# A nanobody against a replication initiator A domain

The site poses a problem of mixed chemistry: exposed hydrophobic side chains lie right beside acidic ones, so a binder has to cover a greasy surface while accommodating the charges around it. The target is a replication initiator A N-terminal domain-containing protein from Lachnospiraceae, and the binder is a nanobody of 115 residues. Every structure here is computed, and every statement about binding comes from a prediction of the interface rather than a measurement.

Target sequence: MGLNYFYKHQAEQYSFIRIPKAMMTEDIFSSLSVEAKVLYGMLLDIMSNSQKDRWIDDKNRVFITYPINKIREDLGVSKGKAIECLQELEEIGLISKKHRGQGKPDFIYVKSFMVEPKVATNGF

Starting nanobody: QVQLVESGGGLVQAGGSLRLSCAASGFTYKPLAMYWYRQAPGKEREWVAAINLVLGSTEYADSVKGRFTISRDNAKNTVYLQMNSLKPEDTAVYYCYVERRDEYWGQGTQVTVSA

Numbering runs sequentially along each chain and follows no antibody scheme.

In the starting model, binder Y29 in CDR1 lies against target S31, L32, E88, E91 and I92. Binder L32 and V54 share a hydrophobic patch around target I28 and F29, while binder K30 forms a salt bridge with target D27. CDR3 meets target E90 to I92, and CDR2 and the framework follow the target's tail from F113 onward. Each variant is made from the template, meaning the best design so far, and all changes are in the binder.

## CDR2 and CDR3 along the target's tail and helix

The N52L and L55Y variant shows improved predicted binding to the target. In CDR2, N52 gives up a hydrogen bond to the backbone of target F113, and the leucine instead lies along target V115, E116 and P117. At position 55, where leucine reaches only target M114, tyrosine also meets A22 and F113. Broader nonpolar contact probably outweighs the lost bond. Both changes enter the template.

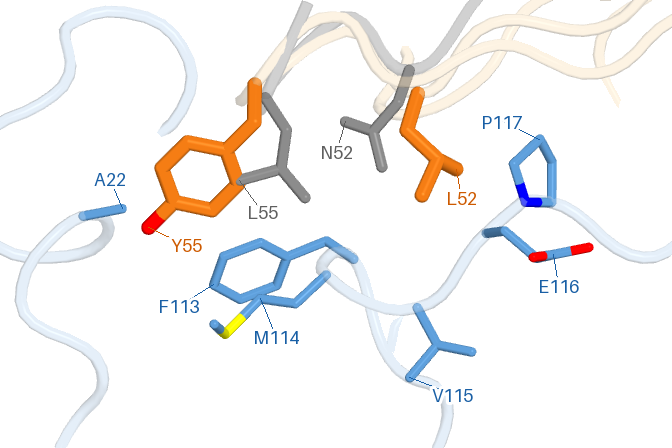
N52L and L55Y, with old side chains in gray and new ones in orange, beside target A22 and F113 to P117 in blue. These views use one predicted model apiece and draw its polar contacts as dashes; the text counts only contacts that most of the models share.

Under R100W, predicted binding is worse. This CDR3 arginine hydrogen-bonds to the backbone of target E91 and I92. Tryptophan rests against the same residues without those bonds, and binder Y35 picks up target P117. A bulky, rigid ring may fit poorly at this end of the target's helix.

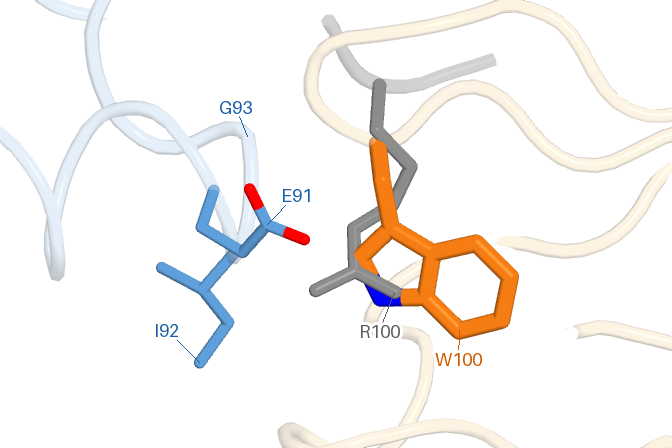
R100W beside target E91, I92 and G93.

As a result of Y35L, Y55M and R101I, predicted affinity is lost. Methionine at 55 only grazes target M114 and leaves A22 and F113. Isoleucine at 101 in CDR3 trades a salt bridge with target E91 for contact with E90, while position 35 in CDR1 has no lasting contact before or after. Either the lost ring or the lost charge could matter, and their shares cannot be separated.

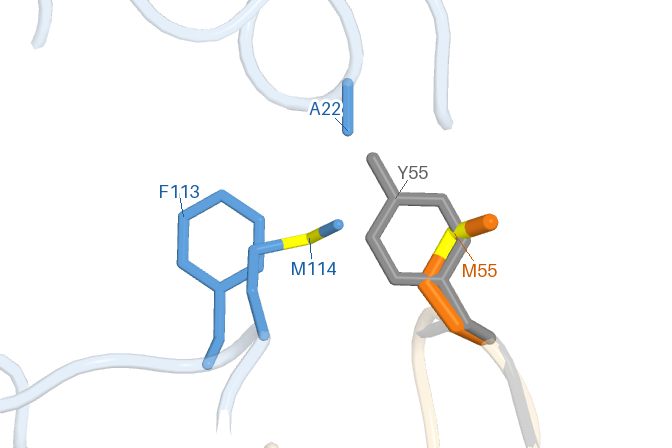
Y55M beside target A22, F113 and M114.

## CDR1 and the neighbouring loops

The Y29G variant shows sharply reduced predicted binding. Glycine keeps none of the tyrosine's contacts with target S31, L32, E88, E91 and I92. The nanobody shifts, losing the bridge from binder K30 to target D27 and contacts with target E116 and V119, though binder E99 now pairs with target K111. The ring appears to help position the whole binder.

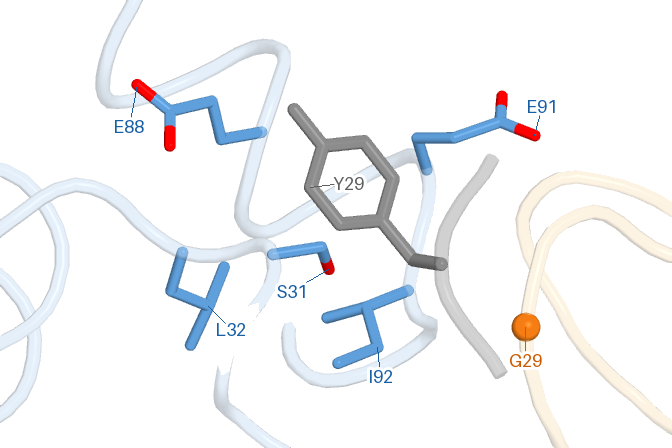
Y29G among target S31, L32, E88, E91 and I92.

Under I51F, S57A and R100G, modelled binding is far worse, and the nanobody can no longer be placed reliably. In the template, CDR2 residues I51 and S57 only brush the target near P117, whereas R100 bonds to the target backbone. Glycine may loosen CDR3, or phenylalanine may distort CDR2, but no single change can be blamed.

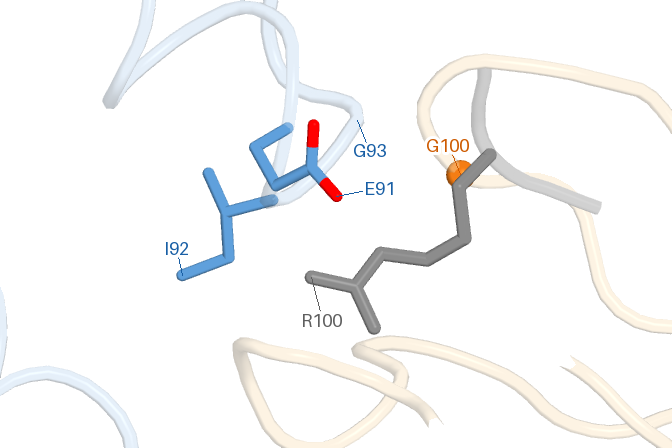
R100G with target E91, I92 and G93.

As a result of Y55L, predicted affinity drops. Restoring the original leucine keeps target M114 but gives up A22 and F113, and a new hydrogen bond from binder Y29 to target E88 does not compensate. This reversal isolates position 55 and suggests that the tyrosine's reach is useful in its own right.

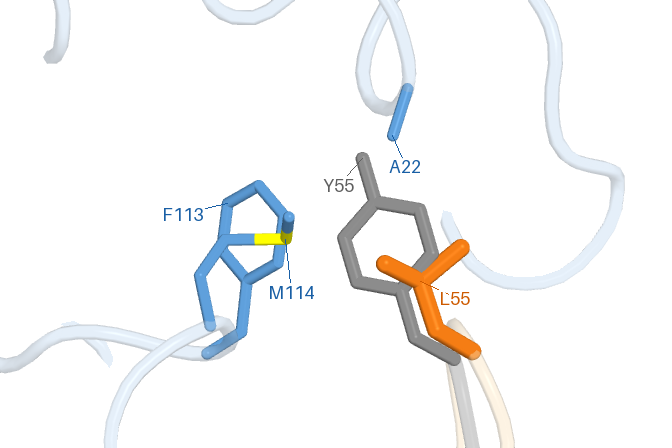
Y55L next to target A22, F113 and M114.

The K30T, Y55S and E59H variant shows reduced predicted binding. Threonine at 30 still touches target I28 but cannot form the salt bridge to D27, and serine at 55 retains only target M114. Histidine at 59 in CDR2 stays against target E116 and removes the pairing of like charges. Any relief there seems outweighed by the losses, which include binder A50's contact with target P117.

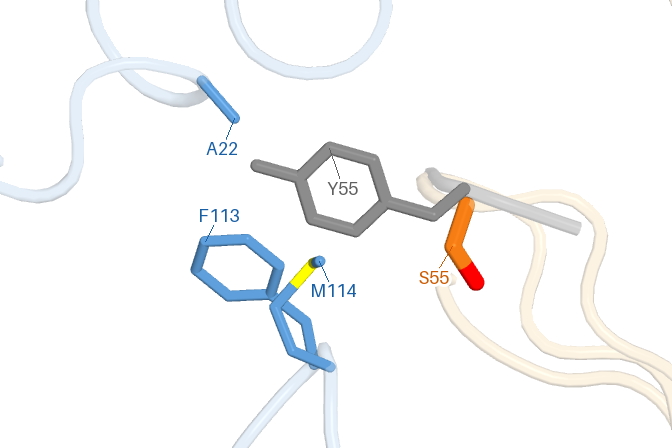
Y55S with target A22, F113 and M114.

Under T28H and V54N, predicted binding is far worse, and no dependable arrangement of the complex emerges. In the template, T28 in CDR1 scarcely reaches target S31, while V54 in CDR2 sits on target I28, F29 and F113. A polar amide on that hydrophobic patch is the likelier cause, although neither change is tested alone.

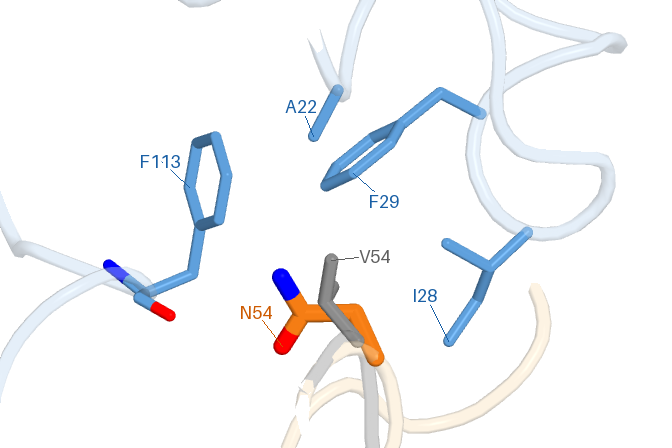
V54N with target A22, I28, F29 and F113.

As a result of Y29R, much predicted affinity is lost. Arginine hydrogen-bonds to target S31 and forms salt bridges with E88 and E91, yet it lacks the tyrosine's contact with target L32. Elsewhere, binder R100 gains a salt bridge, K30 and R101 lose theirs, and Y55 leaves target F113. Complementary charge seems a poor substitute for the fit of the ring.

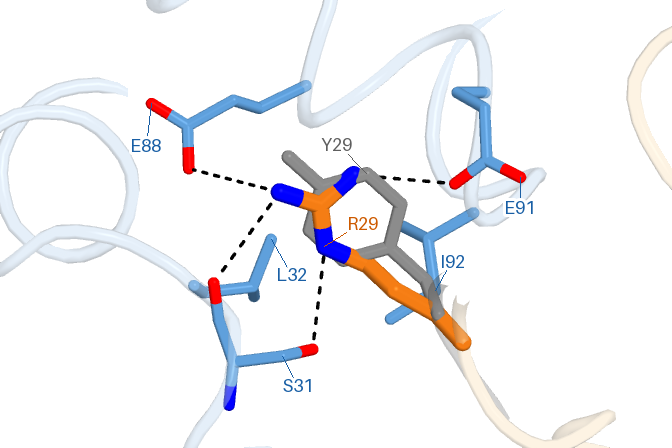
Y29R among target S31, L32, E88, E91 and I92.

The T28E and Y29N variant shows greatly reduced predicted binding. Glutamate at 28 finds no stable partner, and asparagine at 29 replaces the ring's broad contact with a hydrogen bond to target S31. The binder moves and its K30 parts from target D27, as with Y29G, which points to the missing ring as the probable cause.

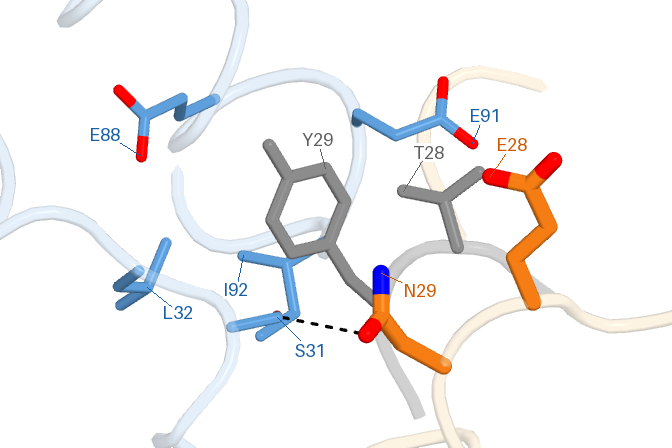
Y29N and T28E near target S31, L32, E88, E91 and I92.

## Around target I92 and P117

Under R100T, predicted binding is better. Threonine keeps the contact with target I92 and gives up the arginine's backbone hydrogen bonds. Binder Y29 gains a hydrogen bond to target E88 and binder Y35 meets target P117, while binder Y55 slips off target F113. Tryptophan loses the same bonds with the opposite outcome, so a more compact side chain may be what lets the loops settle. R100T joins the template.

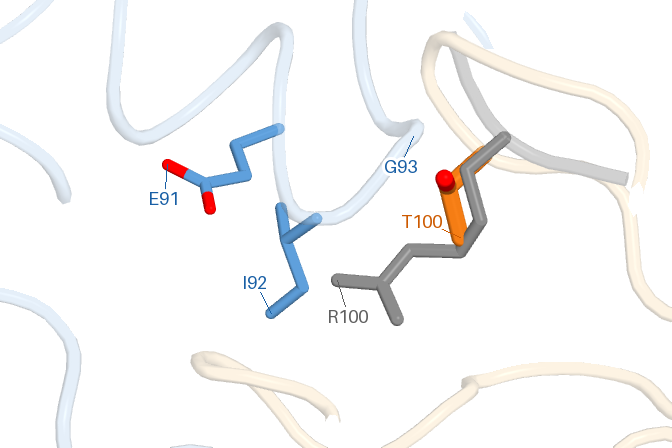
R100T beside target E91, I92 and G93.

As a result of Y29F, T100S and R101H, predicted affinity falls. Phenylalanine covers the same residues as tyrosine but has no hydroxyl to offer target E88. Serine makes only glancing contact around target I92, and histidine stays on target E90 and E91 without the salt bridge. Each change removes something, and any of them could contribute.

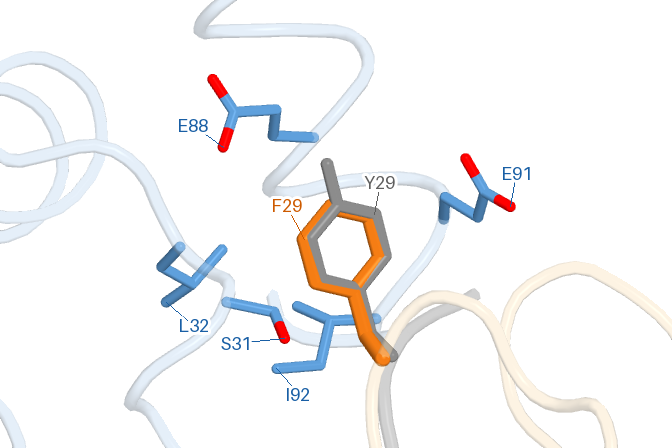
Y29F among target S31, L32, E88, E91 and I92.

The A50L and L52I variant shows reduced binding in the model. Position 50 in CDR2 touches target P117 either way. Leucine at 52 runs along target M114 to P117, whereas isoleucine merely skims F113 and P117, and binder Y35 also loses its contact. Branching nearer the backbone may spoil the fit, or the larger residue at 50 may crowd its neighbours.

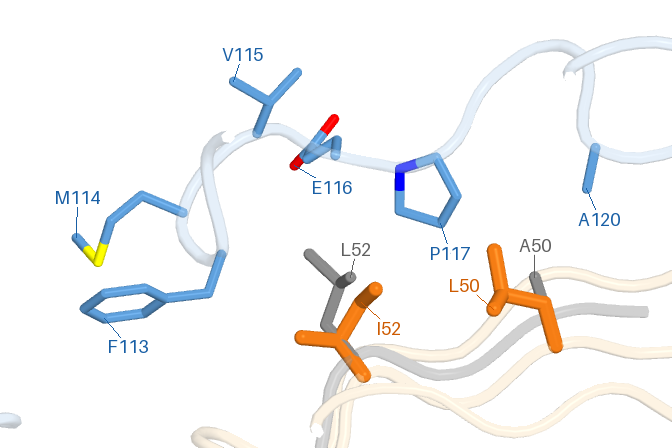
L52I and A50L beside target F113 to P117 and A120.

Under Y29G and Y55L, computed binding is far worse. Glycine keeps just a faint touch on target S31, leucine gives up target A22, and binder K30 again loses its salt bridge. Each change is unfavorable alone on the earlier template, and having threonine at 100 does not rescue the pair.

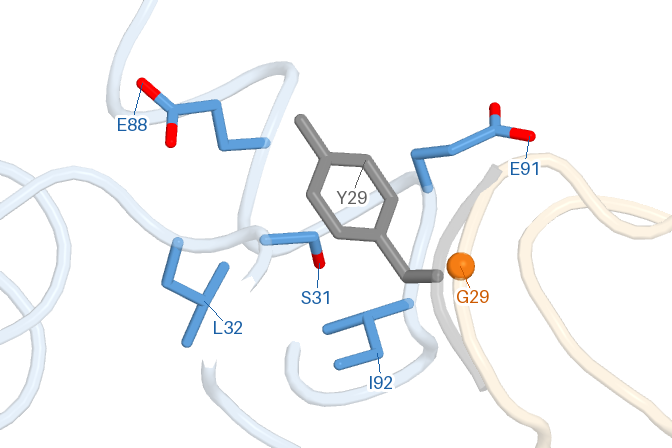
Y29G with target S31, L32, E88, E91 and I92.

As a result of Y29D, predicted affinity falls steeply, and the model cannot settle on a bound position. The change removes both the ring and the hydroxyl that bonds to target E88. A short carboxylate in their place would probably be repelled by target E88 and E91.

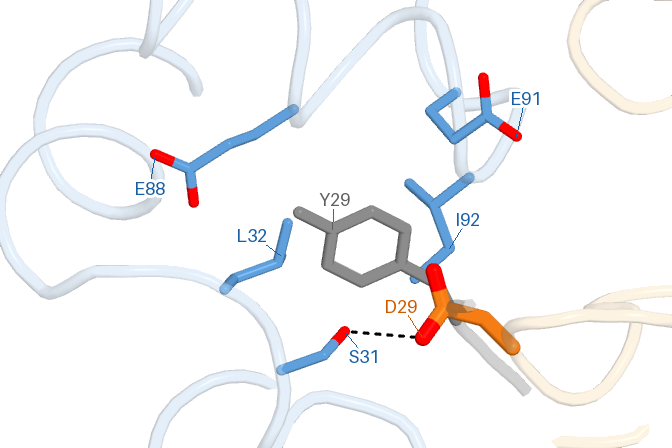
Y29D with target S31, L32, E88, E91 and I92.

## The acidic edges of the site

The A50G, E59L and T100Q variant shows improved predicted binding. Glycine at 50 gives up target P117, leucine at 59 rests against target E116 where glutamate brought a like charge, and glutamine at 100 keeps target I92. Binder W47 gains target A120, binder Y55 regains target F113, and binder R101 bridges to target E90. Binder Y29 loses its hydrogen bond and binder L52 leaves target E116. Relief of repulsion is a plausible reason for the gain, but no change is isolated. All three enter the template.

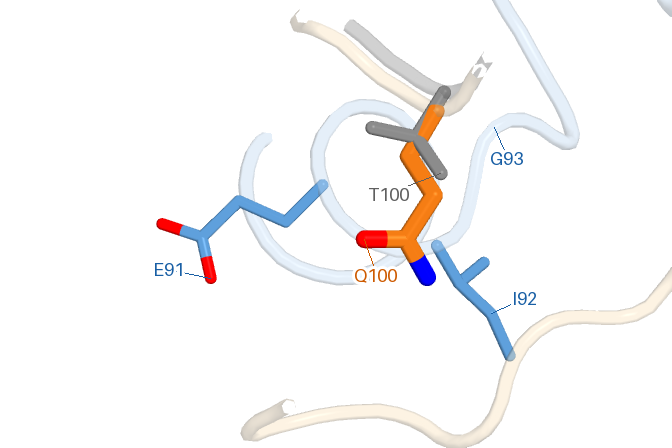
T100Q beside target E91, I92 and G93.

Under K30H, predicted binding is essentially unaffected. Histidine stays on target I28 without the lysine's salt bridge to D27, and contacts from binder W47 to target A120 and binder L59 to target E116 lapse. The bridge appears dispensable here, so its loss in earlier variants may not be what set them back. The template keeps K30.

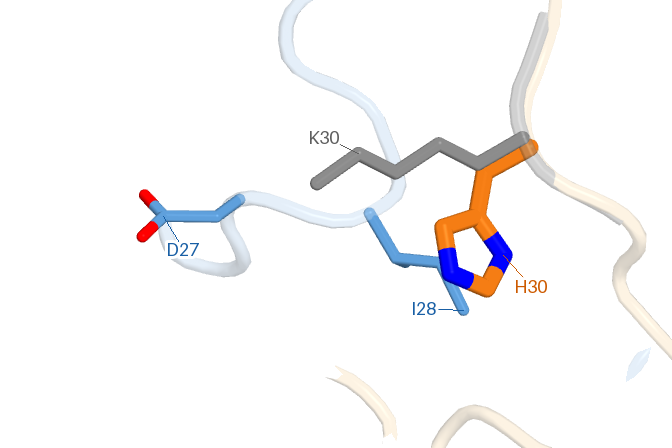
K30H next to target D27 and I28.

As a result of Y29K, predicted affinity is lost. Lysine touches the same target residues as tyrosine and adds a salt bridge to target E91, while binder R101 loses its bridge to target E90 and binder W47 leaves target A120. A flexible chain probably fills this space less well than a flat ring, even when it reaches the same neighbours.

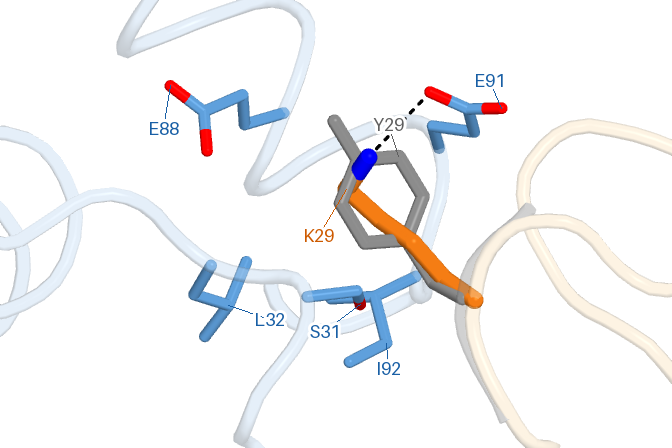
Y29K among target S31, L32, E88, E91 and I92.

## The whole interface

The best design carries A50G, N52L, L55Y, E59L and R100Q relative to the start. It is predicted to bind far better than the starting nanobody, and its interface is modelled with confidence.

Final nanobody: QVQLVESGGGLVQAGGSLRLSCAASGFTYKPLAMYWYRQAPGKEREWVAGILLVYGSTLYADSVKGRFTISRDNAKNTVYLQMNSLKPEDTAVYYCYVEQRDEYWGQGTQVTVSA

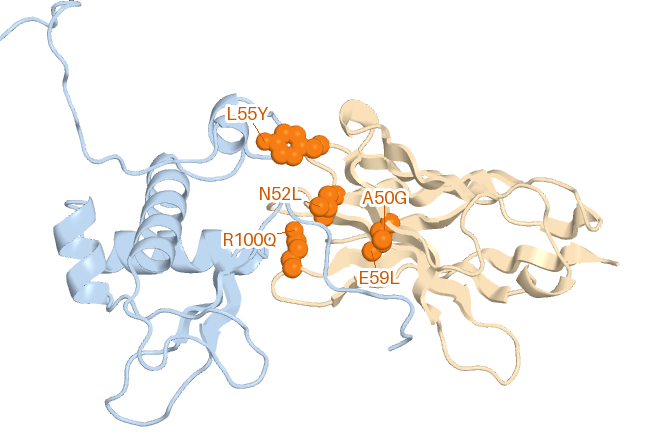
The final complex, with the target in pale blue, the binder in pale orange and the side chains that differ from the start as orange spheres.

Above all, the predictions favor tyrosine at binder position 29, lying against target L32 and I92 and the adjacent glutamates. Small, acidic and basic replacements all fare worse, even those that add salt bridges. Phenylalanine preserves the packing but appears only alongside other changes, so the value of the hydroxyl remains open.

In CDR2 they favor hydrophobic coverage: leucine at 52 along the target's tail, valine at 54 on target I28, F29 and F113, and tyrosine at 55 over target F113 and M114. Of these, only the tyrosine is tested by a single change. Binder L32 and W47 also provide nonpolar contact but are never varied.

At binder position 100, the predictions favor a modest, uncharged side chain that still reaches target I92, either threonine or, together with G50 and L59, glutamine. The best design keeps R101 beside target E90 and E91 and presents a neutral residue to target E116, while binder position 30 tolerates histidine. The predictions argue against giving up the ring at 29 or 55 and against tryptophan at 100. Less directly, they also disfavor a polar residue at 54, glycine at 100, and isoleucine at 52 paired with leucine at 50.